Student: The target is a DUF5063 domain-containing protein from Alphaproteobacteria: MSLLDRGESISDEALARALDALAAVYHDTPSGRPSDAEAEPPRDDYRLIRQHVGRIFPDLGLYATADPLEVPNEEALVGDAIDDISDIALDLKEILWRWQNLGADDAIWHFRFGYQTHWGRHLHGLRFYLHAKQF

The starting antibody Fv, with heavy (HC) and light (LC) chains each numbered sequentially, is: VH: QVQLQESGPGLVKPSQTLSLTCSFSGFSLDSSREAVGWIRQPSGKGLEWLAHIRHYDNTSYNPSLKSRLTISKDTSKNQVSLKITSVTAADTAVYFCAHILLPYTYLDYWGQGTLVTVSS VL: DIQMTQSTSSLSASVGDRVTITCRASQSISNFLNWYQQKPGKAVKLLIYYASVLRSGVPSRFSGSGSGTDYTLTISSLQQEDFATYFCQQFKSRRWTFGQGTKLEIK

Tutor: All structures and binding outcomes here are computational predictions, not measurements.

Student: What does HC Y104D, in CDR-H3, do?

Tutor: Predicted binding is stronger, and this variant becomes the incumbent. Tyrosine only grazes the target, whereas aspartate forms a salt bridge with target Arg121. Complementary charge may help, although LC Arg94 loses its bridge to target Asp67.

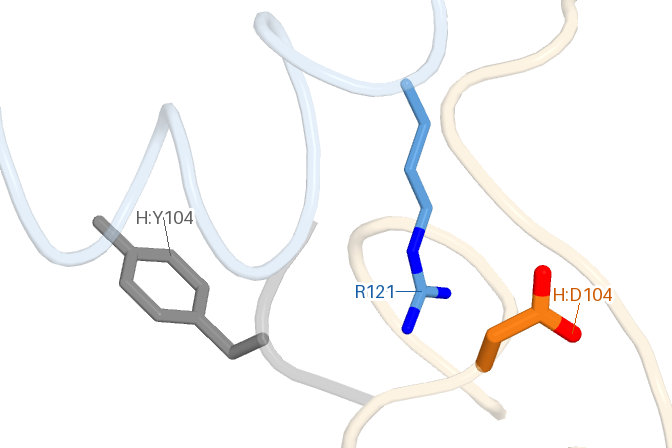
HC Y104D beside target Arg121, with the old side chain gray, the new one orange and target residues blue. These views use one predicted model apiece and draw its polar contacts as dashes; a bond that most other predictions lack is treated as absent in the text.

Student: What about HC N58T with HC D104Q?

Tutor: Predicted binding is far weaker. In the incumbent, HC Asn58 hydrogen-bonds to the backbone of target Val78, and HC Asp104 pairs with target Arg121. The variant cannot be placed reliably, so its contacts are unknown and neither mutation can be singled out.

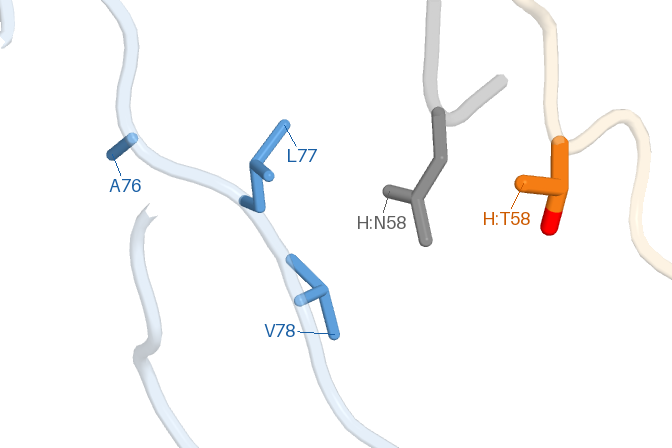
HC N58T beside target Ala76, Leu77 and Val78.

Student: And HC R33Y and T105N with LC Y50G and R94P?

Tutor: The calculation disfavors them. HC Arg33, in CDR-H1, gives up salt bridges to target Asp87 and Asp91, while glycine removes the LC Tyr50 ring from target Trp109 and Phe113. Either loss could matter.

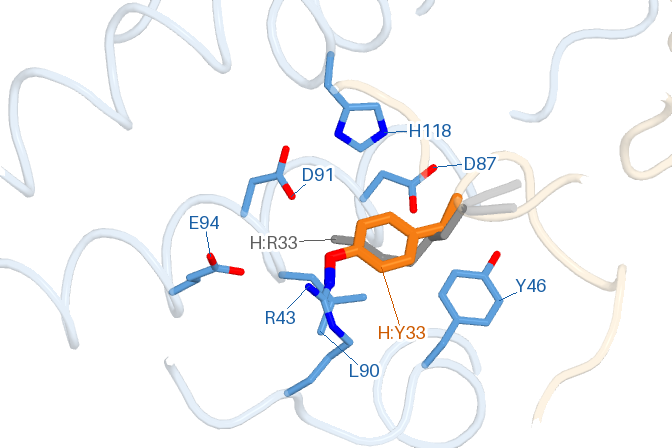
HC R33Y near target Asp87, Asp91 and His118.

Student: How does LC Y50D fare alone?

Tutor: It is expected to reduce affinity. This CDR-L2 position still touches target Trp109 and Phe113 but loses its hydrogen bond to target Gln116. A small, charged side chain probably suits that aromatic surface poorly.

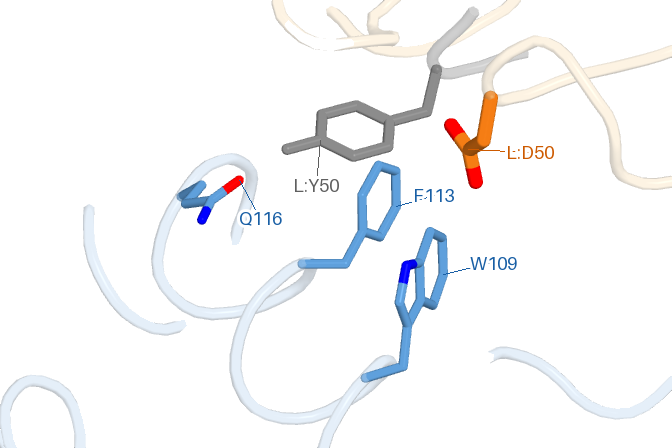
LC Y50D beside target Trp109, Phe113 and Gln116.

Student: Suppose HC S31W, S32N and T59L come with LC F32K?

Tutor: That is a poorer predicted binder. HC Ser32 hydrogen-bonds to target Asp83 and Asp87, but asparagine keeps only the first bond. Lysine also loses the packing of LC Phe32 against target Gln116 and Thr117, while HC Trp31 simply meets target Tyr46, as serine does.

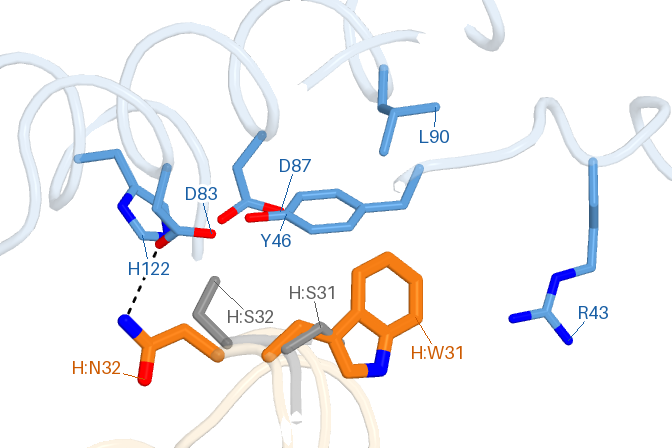
HC S32N and S31W near target Tyr46, Asp83 and Asp87.

Student: What happens with HC L101Y and L102K?

Tutor: This CDR-H3 pair is expected to enhance affinity and joins the incumbent. Where leucine has no steady contact, HC Tyr101 rests against target Arg43 and hydrogen-bonds to target Glu94. HC Lys102 keeps the contact with target His118 and adds salt bridges to target Asp91 and Glu94. Both seem suited to this acidic helix, though their contributions cannot be separated.

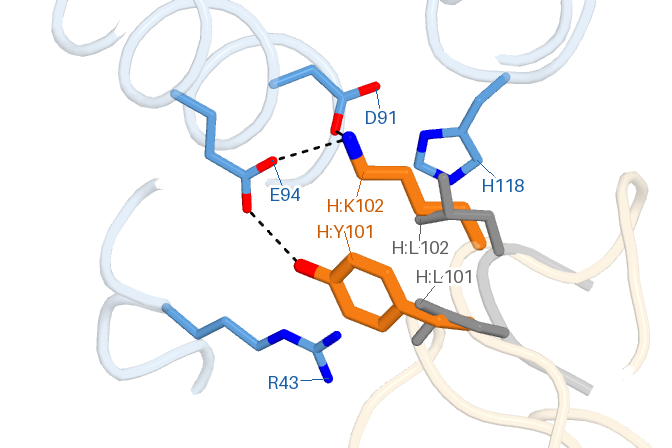
HC L102K and L101Y with target Arg43, Asp91, Glu94 and His118.

Student: And HC R33F, Y56F and Y61R with LC F32N?

Tutor: Predicted binding is weaker. HC Phe33 cannot replace arginine's salt bridges, and HC Phe56 lacks the hydroxyl that bonds to target Asp80. A new bridge from HC Arg61 to target Glu75 apparently fails to compensate.

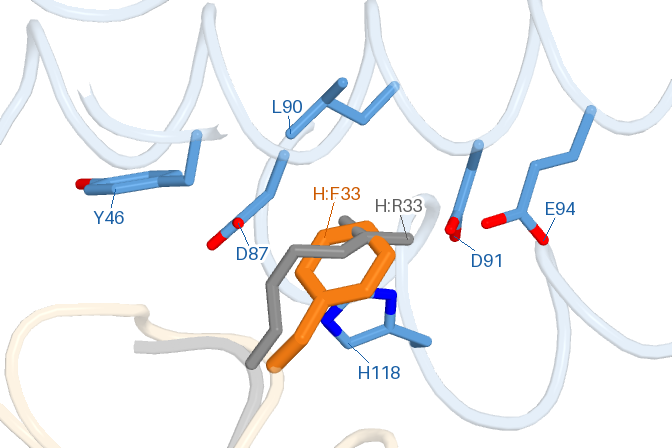
HC R33F near target Asp87, Leu90, Asp91 and Glu94.

Student: What of HC S32R with LC F32Y?

Tutor: The pair is disfavored by the calculation. HC Arg32 forms salt bridges with target Asp83 and Asp84 but forfeits serine's bond to target Asp87. LC Tyr32 gains a hydrogen bond to target Gln116 as LC Tyr50 loses its own. Extra charge pairing does not guarantee improvement.

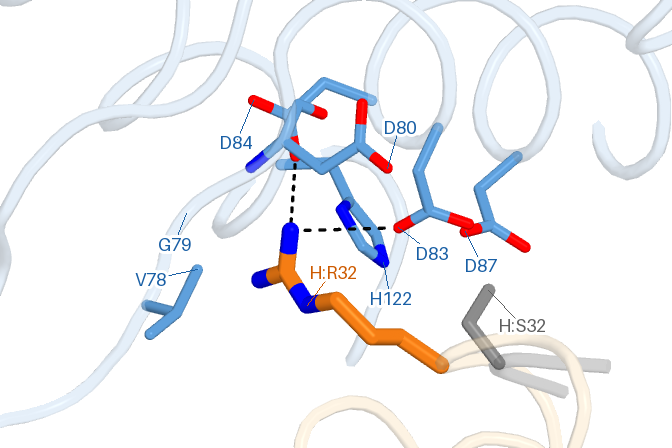
HC S32R near target Asp83, Asp84 and Asp87.

Student: How about HC T59P, in CDR-H2?

Tutor: Predicted binding is about the same, so the incumbent stays. Threonine's hydrogen bond to target Glu75 disappears, suggesting that it contributes little.

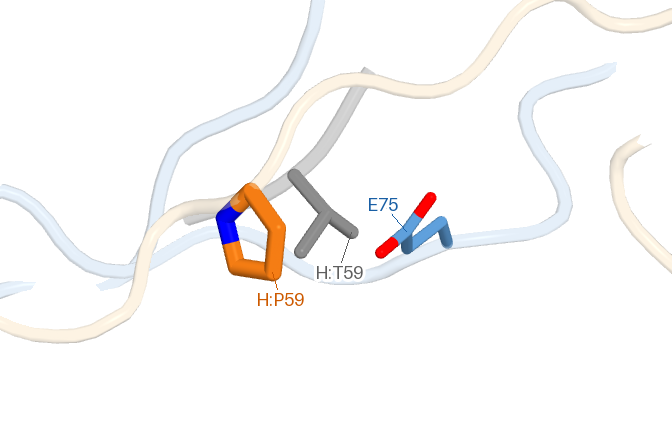
HC T59P beside target Glu75.

Student: What does HC R33Y do by itself?

Tutor: It gives a poorer predicted binder. Tyrosine lies against the helix and hydrogen-bonds to target Asp91, but the salt bridges to target Asp87, Asp91 and Glu94 are gone. This isolated mutation suggests that arginine's charge matters here.

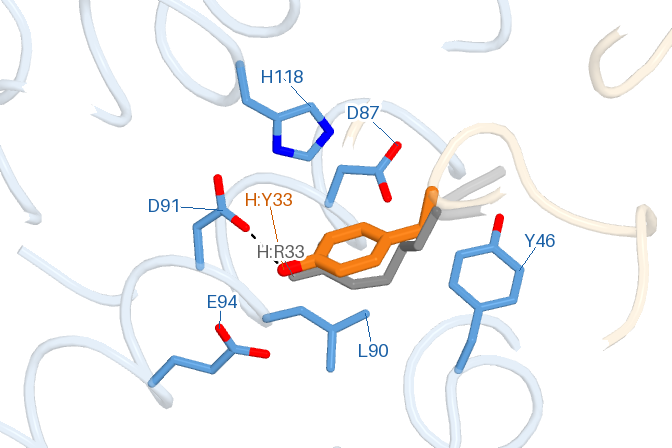
HC R33Y with target Asp87, Asp91, Glu94 and His118.

Student: And HC S32K with LC Y49L?

Tutor: They are expected to reduce affinity. HC Lys32 trades serine's bonds to the two target aspartates for one to the backbone of target Val78. In the framework, LC Leu49 keeps contact with target Phe113 but loses target Trp109. Either mutation might be responsible.

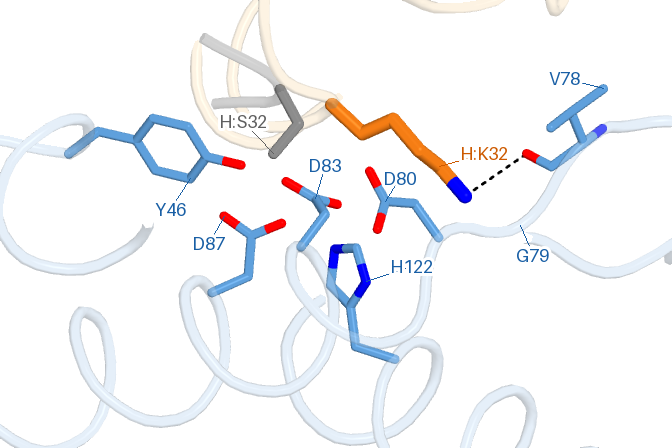
HC S32K near target Val78, Asp83 and Asp87.

Student: What comes of HC D104E?

Tutor: Predicted affinity is essentially unchanged, and aspartate stays. Glutamate only brushes target Arg121, so the salt bridge itself seems dispensable. The earlier gain here may reflect nearby negative charge or the removal of tyrosine.

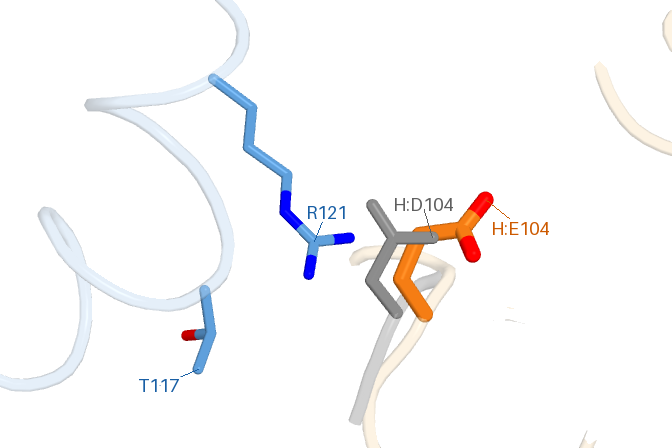
HC D104E beside target Thr117 and Arg121.

Student: How do HC R33L and LC R94L fare?

Tutor: The calculation disfavors this variant. Of arginine's contacts, HC Leu33 retains only target Leu90. LC Leu94 removes a positive charge near target Arg121, but any relief is probably outweighed by the lost salt bridges.

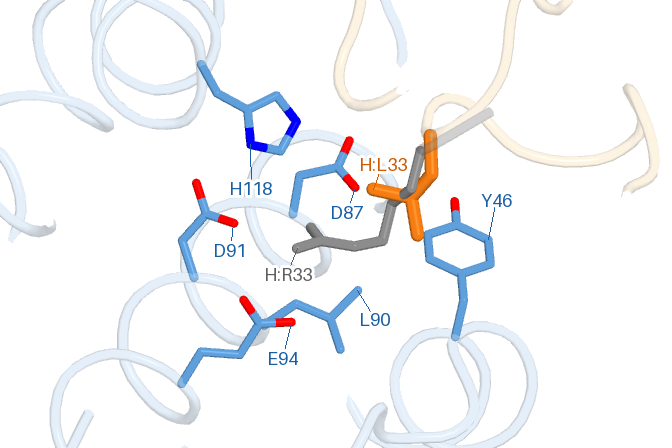
HC R33L near target Asp87, Leu90, Asp91 and Glu94.

Student: What about HC R33K with HC K102Y?

Tutor: Modelled binding is weaker. HC Lys33 bridges to target Asp91 and Glu94 but misses target Asp87. HC Tyr102 lies against target Phe113 and His118 without lysine's salt bridges. Reduced pairing with the acidic helix is a plausible cause.

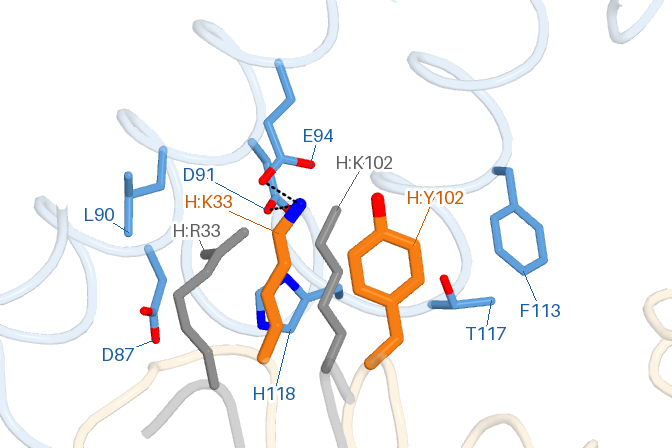
HC R33K and K102Y with target Asp87, Asp91, Glu94, Phe113 and His118.

Student: And HC A35S with HC T59P?

Tutor: The calculation rates them about level with the incumbent, which stays. HC position 35 has no steady target contact with either side chain, and proline again removes the bond to target Glu75 at little apparent cost.

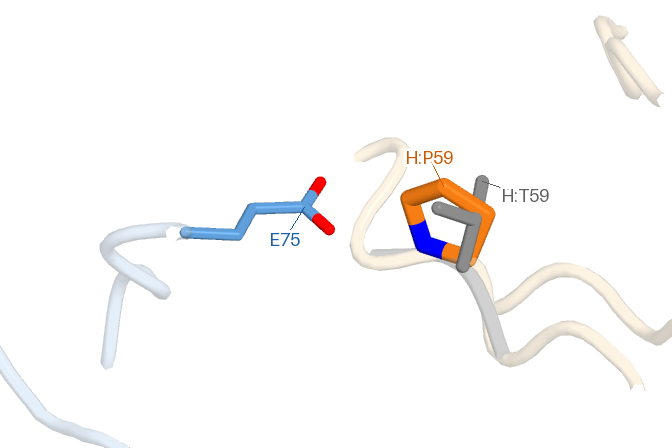
HC T59P next to target Glu75.

Student: What do LC V53I and R94Y do?

Tutor: They make a poorer predicted binder. LC Ile53 still meets target Pro34 and Trp109, and LC Tyr94 still meets target Asp67, so the contacts do not explain the result.

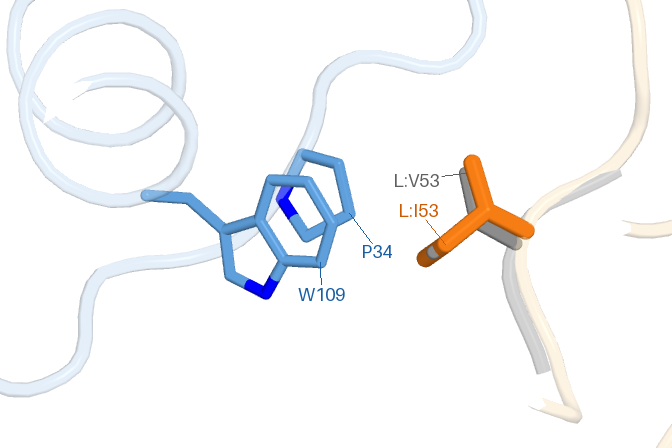
LC V53I beside target Pro34 and Trp109.

Student: And HC N58S, T59N and P103S with LC S56K?

Tutor: This variant is favored by the calculation and becomes the incumbent. HC Ser103 sits against target Thr117 and His118, where proline makes only glancing contact. LC Lys56 lies along target Ala37, Glu38 and Glu40, with its backbone hydrogen bond now to Ala37 instead of Glu38, and its charge may suit that acidic loop. HC Ser58 preserves the bond to target Val78, while HC Asn59 loses the one to target Glu75. No single mutation can take the credit.

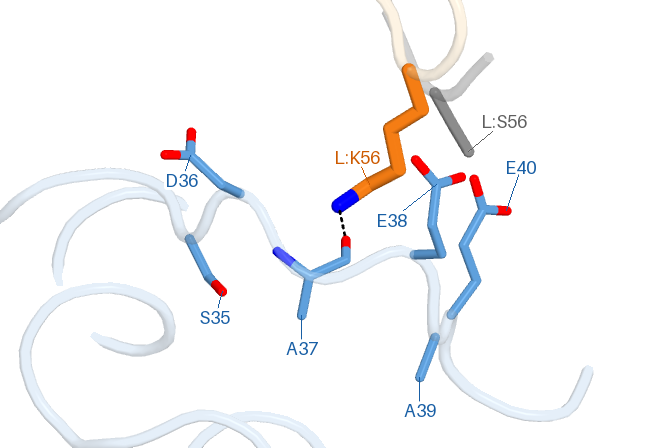
LC S56K along target Ala37, Glu38 and Glu40.

Student: Which design is best overall?

Tutor: This incumbent, whose predicted binding is far stronger than the starting design's. It carries HC N58S, T59N, L101Y, L102K, P103S and Y104D, plus LC S56K: VH: QVQLQESGPGLVKPSQTLSLTCSFSGFSLDSSREAVGWIRQPSGKGLEWLAHIRHYDSNSYNPSLKSRLTISKDTSKNQVSLKITSVTAADTAVYFCAHIYKSDTYLDYWGQGTLVTVSS VL: DIQMTQSTSSLSASVGDRVTITCRASQSISNFLNWYQQKPGKAVKLLIYYASVLRKGVPSRFSGSGSGTDYTLTISSLQQEDFATYFCQQFKSRRWTFGQGTKLEIK

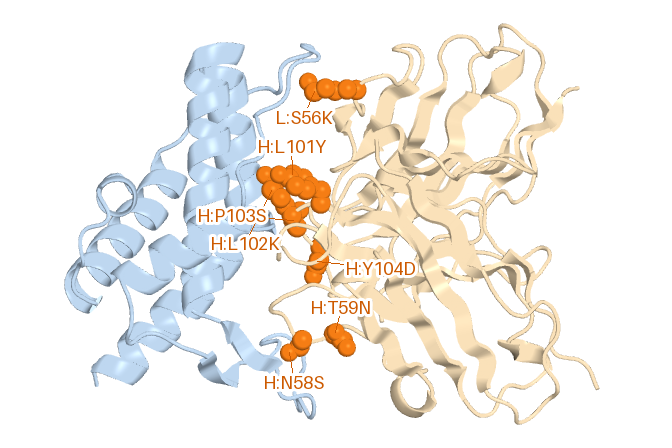
The final complex, with the target pale blue, the binder pale orange and mutated side chains as orange spheres.

Student: What does this target want from a binder?

Tutor: The predictions favor positive charge against its acidic helix. HC Arg33 pairs with target Asp87, Asp91 and Glu94, supported by HC Lys102 and the hydrogen bond from HC Tyr101. Alongside, the small hydroxyl side chain of HC Ser32 links target Asp83 and Asp87.

They also favor aromatic rings at LC positions 49 and 50 against target Trp109 and Phe113, and either acidic residue at HC position 104 near target Arg121. HC Ser103 and LC Lys56 extend the interface, though they are favored only as part of a group, and HC position 59 appears tolerant.

The calculations argue most directly against tyrosine at HC position 33 and aspartate at LC position 50. Every other replacement tried for HC Arg33, and every larger residue tried at HC position 32, is also disfavored, though always alongside other mutations.